Nanobody variants against an Fe-S metabolism associated domain-containing protein

The target was an Fe-S metabolism associated domain-containing protein, with this sequence: MNKWPNKIQEIIDEFSDALDQMERYEMLFEYAEEIDELDKSEWTNKTRVVGCQSEAHVLIEFGENGFHLRGSSDSQIIQGLMAITAIALEGLTPEEVTGFSPNFVSEMKVLETLTPNRANGFLNMFMRIQDDAREMLG

The starting nanobody was: EVQLVESGGGLVQPGGSLTLSCAASGSISSIIAMAWYRQAPGKKRELVAGILSDGDTSYMDSVKGRFTISRDNAKNSVYLQMNSLRAEDTAVYYCAAFSDSRPKSIYWGQGTLVTVSS

In silico complex, binder last:
């Protein structure tokens, strides 16, 4: 059963088919370079992700083209996961974002290899994005 | 600002053994994994073996059972024990450190040559 949109399903397949965890780190670091980065001069208390041990910032937008994420982190792992999240959620409505499962990271065979701090950091970031989307629903 | 220094390469006969060493220094607290790569003439650099910060190891198929990666945290060093060497193992071997800190994600050593020839 394919429960994911094609764009994220392709990423899940790429990561899950990797030879080993080192190759997954290489792929993750490549994704980290592709994010629409929120420059440090744009960081505010409002963009900061609370409960992430690394410094992480997200800024979401729901315009005419749906969801868009800008963000950055001082952690390569968090930045890479943020970039993949941005791809997964791109163009969605606030309702679709609030209902979206973060389980794609587990299906990529990445989440279970993270330290608890990094896993919690990602989940807090994802929940923050969903909270922001939920506010759009009123 | 991680520096990696490899040693242990050399000329060895088929079936022989070598131990490669890699000492890490500098800002090493951000290192989440270390690995050995190799590059033979005319070929792409390939991952040989890796070790995660939790001690989990991985190997490319052609070296499983012959190579062992290990780490000494007190010395900030990683080792590659290479046994039952074959001609196709001839390559420049590079130590790599994967850093979770930005901006640089991977640090490389300068390489050490391993030649397997009779």
């Amino acid at each position: 059963m394919n429960k994911w949109p094609n764009k994220i399903q392709e990423i899940i397949d790429e990561f899950s088919d990797a030879l080993d965890q080192m190759e997954r780190y290489e792929m993750l670091f490549e994704y980290a370079e592709e994010i629409d980065e929120l420059d440090k001069s744009e960081w505010t208390n409002k963009t900061r992700v609370v409960g992430c041990q690394s410094e992480a910032h997200v800024l979401i937008e729901f315009g005419e083209n749906g969801f868009h994420l800008r963000g950055s982190s001082d952690s390569q792992i968090i930045q890479g996961l943020m970039a993949i999240t941005a791809i997964a959620l791109e163009g969605l409505t606030p309702e679709e974002v609030t209902g979206f499962s973060p389980n794609f990271v587990s299906e990529m065979k990445v989440l279970e290899t993270l330290t608890p701090n990094r896993a919690n950091g990602f989940l807090n970031m994802f929940m923050r994005i969903q909270d922001d989307a939920r506010e759009m629903l009123g | 600002e991680v520096q990696l220094v490899e040693s242990g390469g050399g000329l060895v006969q088929p079936g022989g053994s070598l131990t490669l060493s890699c000492a890490a220094s500098g800002s090493i607290s951000s290192i989440i994994a270390m690995a050995w790569y190799r590059q033979a003439p005319g070929k792409k650099r390939e991952l040989v073996a890796g070790i995660l910060s939790d001690g989990d190891t991985s190997y490319m198929d052609s070296v499983k059972g012959r190579f062992t990666i290990s780490r000494d945290n007190a010395k900030n060093s990683v080792y590659l024990q290479m046994n039952s060497l074959r001609a196709e193992d001839t390559a420049v071997y590079y130590c790599a450190a994967f850093s979770d800190s930005r901006p640089k994600s991977i640090y490389w050593g300068q390489g050490t040559l391993v030649t397997v020839s009779s």

All structures and changes in binding described here were predicted by computer, not measured experimentally.

The first variant made the substitution D54→N in the binder's CDR2 (numbering runs sequentially along each chain), where the aspartate had no lasting contact with the target. Predicted binding was stronger, and this became the current lead. The asparagine found no stable partner either, so the contacts did not explain the gain.

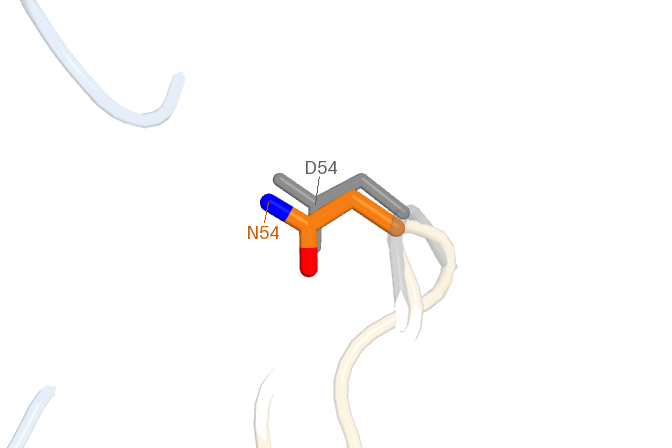
D54→N, with the old side chain gray and the new one orange; target residues, blue in the close-ups, are too distant to appear here. Here and below, any dashes link polar atoms that lie close in one sampled model; the text goes by what most predictions agree on, which may be fewer bonds.

In CDR3, S101→I replaced a serine that only grazed the target's D74 and Q76. The variant ranked about level with the current lead and was not kept. Isoleucine made the same faint contacts, suggesting that its extra bulk went unused.

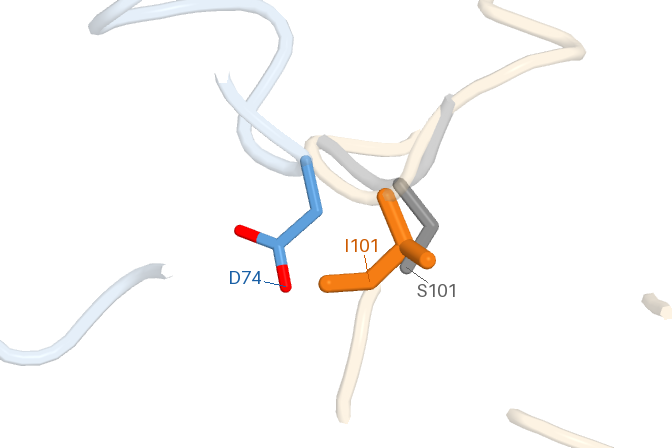
S101→I beside the target's D74.

D100→I changed a CDR3 aspartate that formed a salt bridge with the target's R118 and hydrogen bonds to S75 and the backbone of Q76 and I77. The modelled interaction became far weaker. The binder could no longer be placed reliably, probably because a hydrocarbon side chain can neither accept hydrogen bonds nor pair with a positive charge.

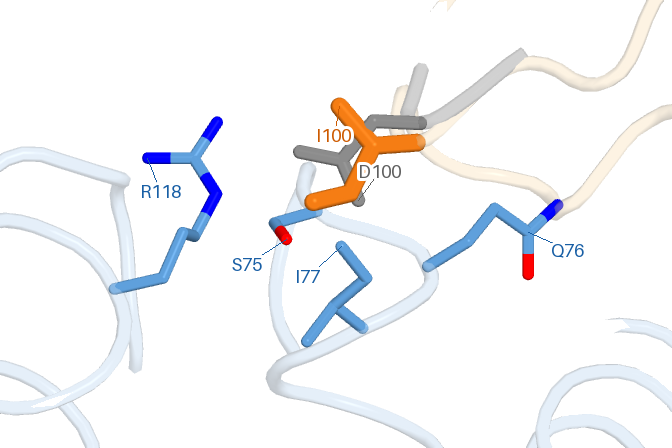
D100→I laid onto the earlier design's pose, with the target's S75, Q76, I77 and R118.

F98→S exchanged a CDR3 ring that lay against M22, Y25, E26 and F29 on a target helix. This scored far below the current lead. No dependable binding arrangement emerged, and serine was likely too small and polar to cover that largely hydrophobic face.

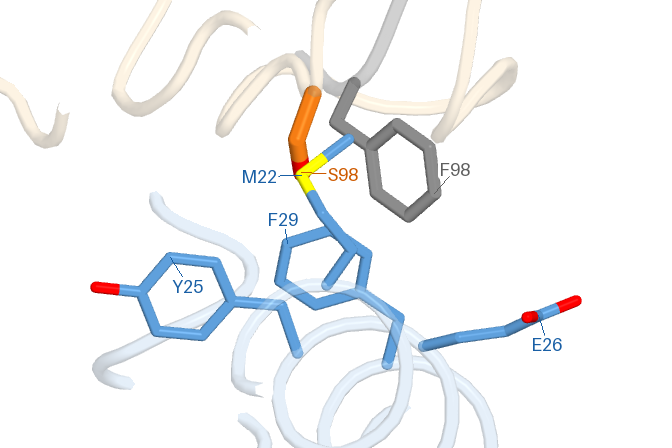
F98→S with the target's M22, Y25, E26 and F29.

R102→H altered a CDR3 arginine that made a salt bridge to the target's E37, hydrogen-bonded to the backbone of S73 and D74, and touched S75, Q76 and Q79. The variant ranked lower. Histidine still reached S73 and D74 and hydrogen-bonded to Q76, but the salt bridge was gone, as was the bond from the binder's P103 to Q76. New contacts elsewhere apparently could not replace arginine's reach and charge.

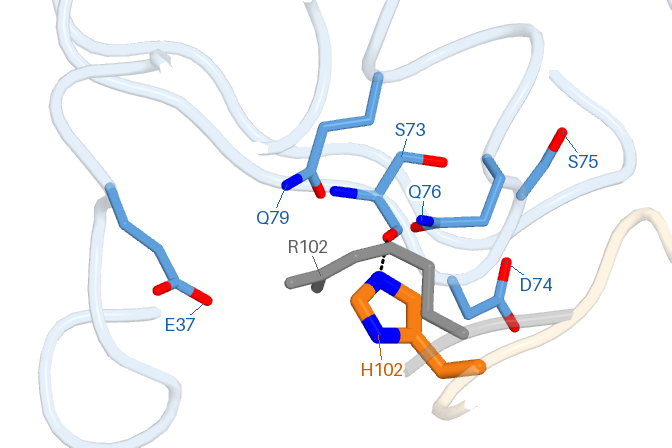
R102→H among the target's E37, S73, D74, S75, Q76 and Q79.

S58→T added a methyl group to a CDR2 serine resting against the target's D20. The modelled interaction grew stronger, and the substitution joined N54 in the current lead. Threonine itself only brushed D20, while the binder's framework residue L47 gained contact with it and the binder's R102 lost its backbone bond to the target's D74. A small shift in seating may have been responsible.

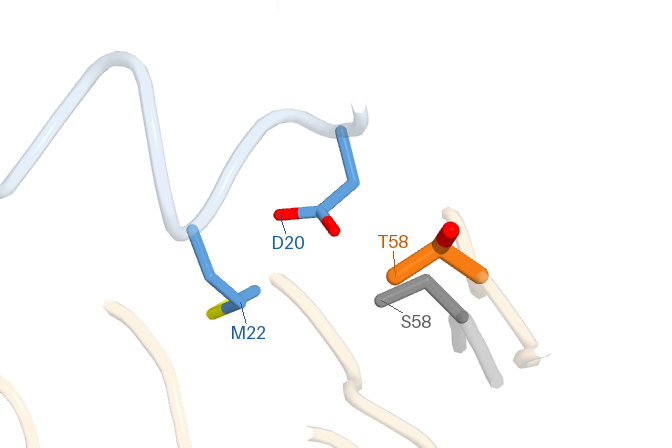
S58→T near the target's D20 and M22.

L52→H + F98→I changed a CDR2 leucine touching the target's Q21, M22 and T113, along with the ring lying against M22, Y25 and E26. Predicted binding was much weaker. The complex had no trustworthy geometry from which to read new contacts. Losing the ring would fit the result of F98→S, though the histidine may also have contributed.

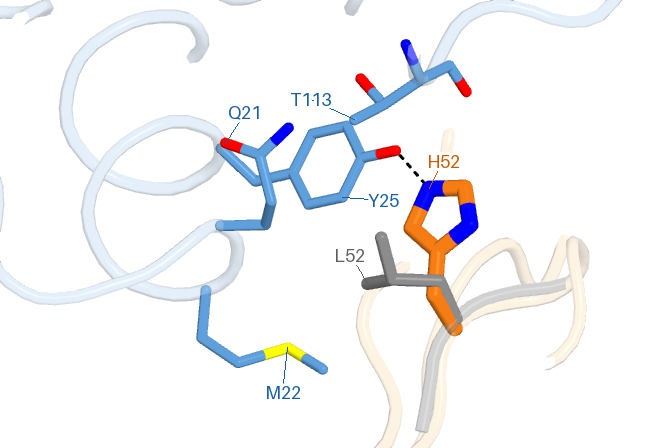
L52→H with the target's Q21, M22, Y25 and T113.

D100→E lengthened the acidic side chain that engaged the target's S75, Q76, I77 and R118. It scored below the current lead. Glutamate preserved the salt bridge, the bond to S75 and the backbone-to-backbone bond with Q76, but lost the side-chain bonds to the backbone of Q76 and I77. The binder's P103 also let go of Q76. Charge alone seemed insufficient, with aspartate's shorter length better matched to the site.

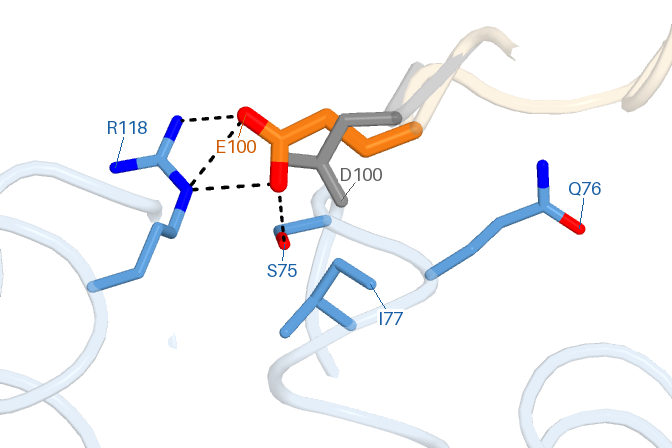
D100→E with the target's S75, Q76, I77 and R118.

L52→I + F98→V put branched aliphatic residues where leucine had met the target's Q21, M22 and T113 and phenylalanine had met M22, Y25 and E26. The pair ranked far lower. I52 touched Q21 and Y25, V98 reached only F29, and the binder's L47 came away from the target's D20 and M22. Uncovering M22 was a plausible cause, although the two substitutions could not be judged separately.

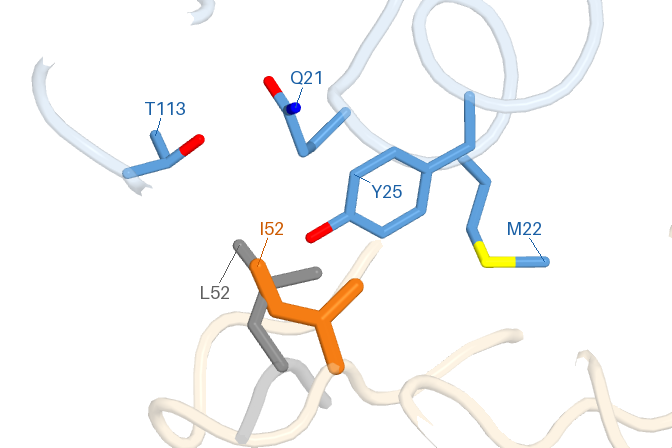
L52→I with the target's Q21, M22, Y25 and T113.

S101→N placed an amide where serine lightly touched the target's D74 and Q76. Predicted binding was essentially unchanged, and the current lead stayed. Asparagine remained just as peripheral, although the binder's R102 regained its backbone bond to D74. As with isoleucine, the side chain here appeared to matter little.

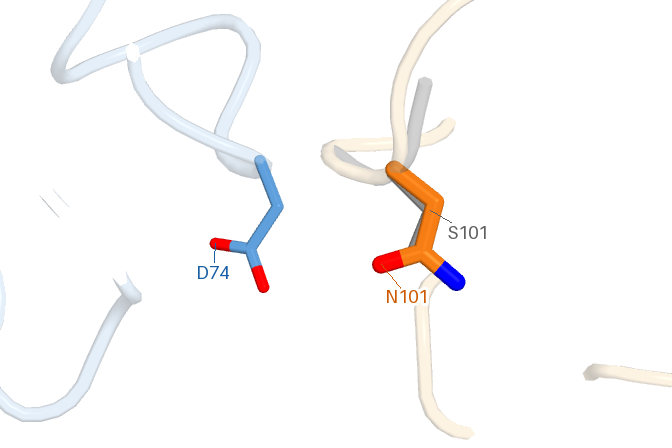
S101→N beside the target's D74.

L52→P + F98→Y replaced the leucine next to the target's Q21, M22 and T113 and the phenylalanine over M22, Y25 and E26. This variant scored above the current lead and took its place. P52 retained Q21 and M22, while Y98 kept the ring's contacts, added F29 and hydrogen-bonded to E26. The binder's R102 gained a salt bridge to the target's E33 and a backbone bond to D74, while the binder's L47 left the target's D20. Tyrosine probably helped by offering a hydroxyl without giving up the ring, but neither substitution was tested alone.

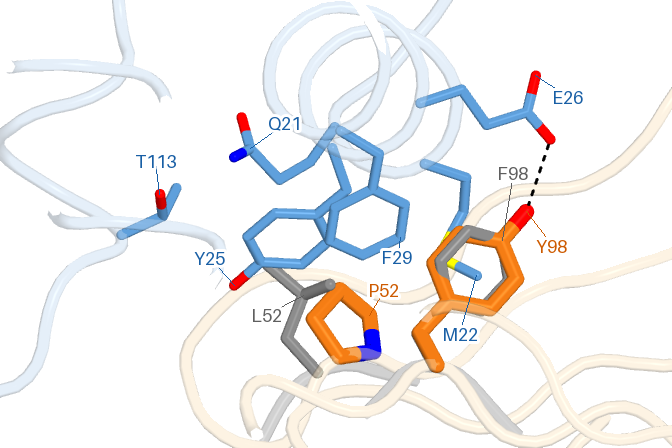
L52→P + F98→Y with the target's Q21, M22, Y25, E26, F29 and T113.

I32→M + S99→M changed a CDR1 isoleucine nestled against the target's Y25, F29 and I77, and a CDR3 serine that skimmed F29 and Q76. The modelled interaction weakened sharply. Both methionines kept their predecessors' contacts, but the binder's D100 and R102 lost their backbone-to-backbone bonds with the target's Q76 and D74, and the salt bridge to E33 disappeared. One or both longer side chains may have displaced CDR3.

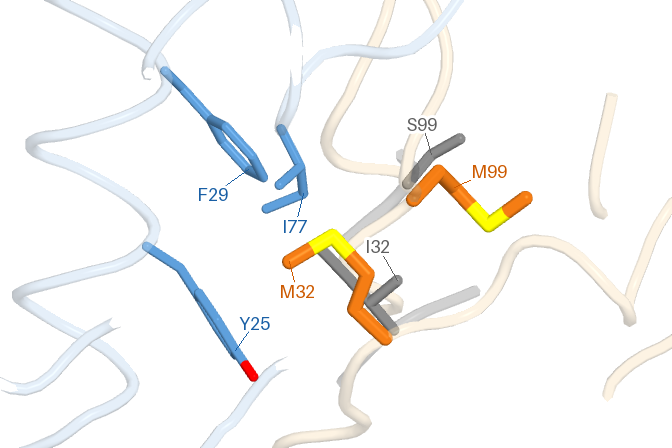
I32→M + S99→M with the target's Y25, F29 and I77.

S105→I enlarged a CDR3 serine that sat against the target's F29 and Q76. It ranked far below the current lead. Isoleucine lost F29 and scarcely reached Q76, while the binder's P103 lost its bond to Q76 and its R102 parted from the target's E33 and S75. The branched side chain probably did not fit the space that serine had occupied.

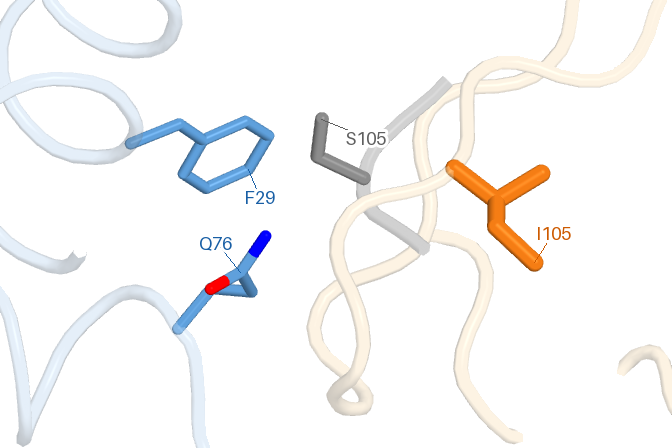
S105→I beside the target's F29 and Q76.

T58→S + P103→R changed the threonine, by then resting against the target's D20, and a CDR3 proline whose backbone hydrogen-bonded to the target's Q76. Predicted binding was far weaker. S58 still met D20, but R103 had no persistent partner. The binder's Y98 lost the target's Y25 and F29, and the salt bridge to E33 broke. Removing proline may have loosened the loop, though this pair could not establish that.

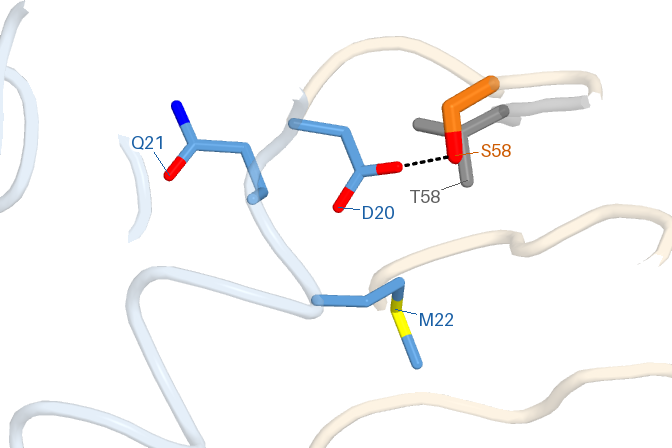
T58→S near the target's D20, Q21 and M22.

Y98→D swapped out the tyrosine that covered the target's M22, Y25 and F29 and bonded to E26. The variant ranked much lower. Aspartate made only glancing contact with M22, and the binder's Y37 and I106 lost the target's E26 and F29, respectively. Besides leaving the helix exposed, the substitution likely set a negative charge unfavorably close to E26.

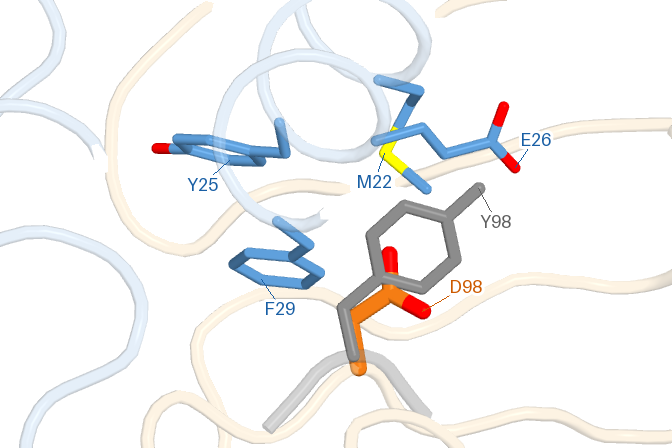
Y98→D with the target's M22, Y25, E26 and F29.

P103→S altered only the proline whose backbone bonded to the target's Q76. The modelled interaction became much weaker. Serine held no consistent contact, the binder's R102 lost its E33 salt bridge and D74 backbone bond, and its Y98 lost the target's F29, although new hydrogen bonds formed elsewhere. Together with the arginine variant, this suggested that proline's rigidity held CDR3 in a shape suited to the target.

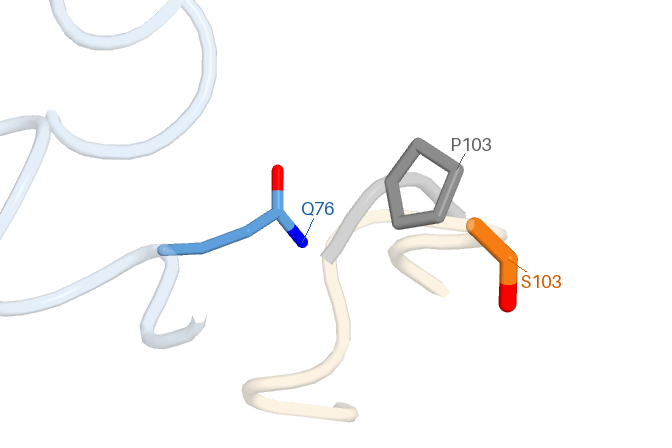
P103→S beside the target's Q76.

N54→V replaced an asparagine that now lay at the fringe of the target's Y25, E112, T113 and T115. It scored about the same as the current lead and was not adopted. Valine settled against T113, but this peripheral contact seemed to add little.

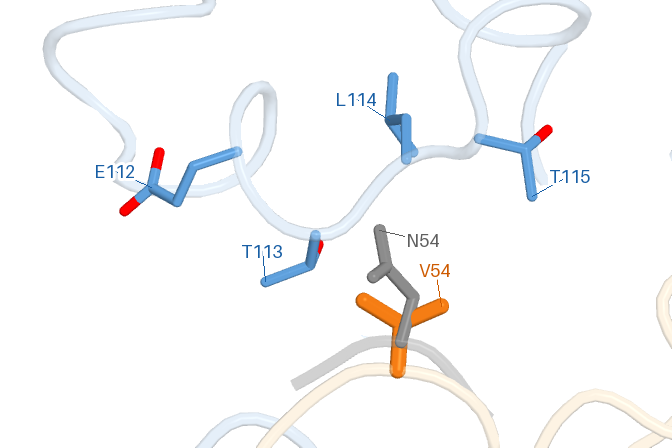
N54→V with the target's E112, T113, L114 and T115.

The best design overall carried L52→P + D54→N + S58→T + F98→Y. It ranked far higher than the start and had a confidently predicted interface. Its sequence was: EVQLVESGGGLVQPGGSLTLSCAASGSISSIIAMAWYRQAPGKKRELVAGIPSNGDTTYMDSVKGRFTISRDNAKNSVYLQMNSLRAEDTAVYYCAAYSDSRPKSIYWGQGTLVTVSS

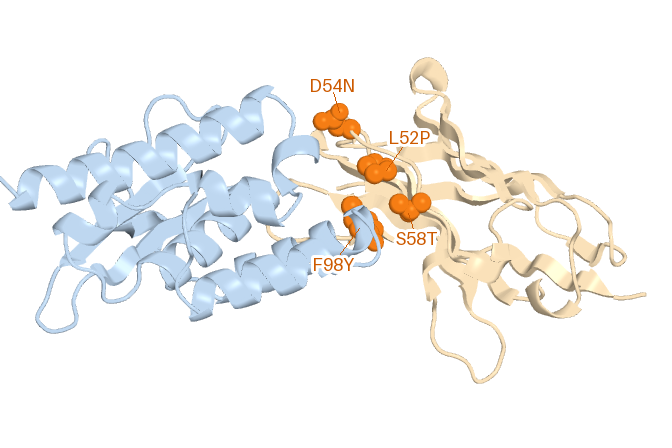
The whole final complex, with the target pale blue, the binder pale orange and the side chains that differ from the start as orange spheres.

The predictions favored a binder whose interface was carried mainly by CDR3. Position 98 called for an aromatic ring across the target's M22, Y25 and F29, with tyrosine also able to bond to E26. Binder position 100 preferred aspartate, which paired with the target's R118 and fitted the backbone of Q76 and I77. At 102, a long, positive arginine reached the target's E33 and E37, while proline at 103 and a small serine at 105 appeared to keep the loop seated.

Around that core, the binder's I32 and A33 met the target's Y25, its A33, L47 and P52 covered M22, and its Y37 bonded to E26. Proline at 52 was assessed only alongside Y98. In the binder, threonine was preferred to serine at 58, neutral asparagine or valine suited 54, and 101 tolerated both substitutions tried. The predictions argued against losing the ring at 98, lengthening or removing the acid at 100, shortening the arginine at 102, replacing the proline at 103, adding bulk at 105, or placing methionines at 32 and 99 together.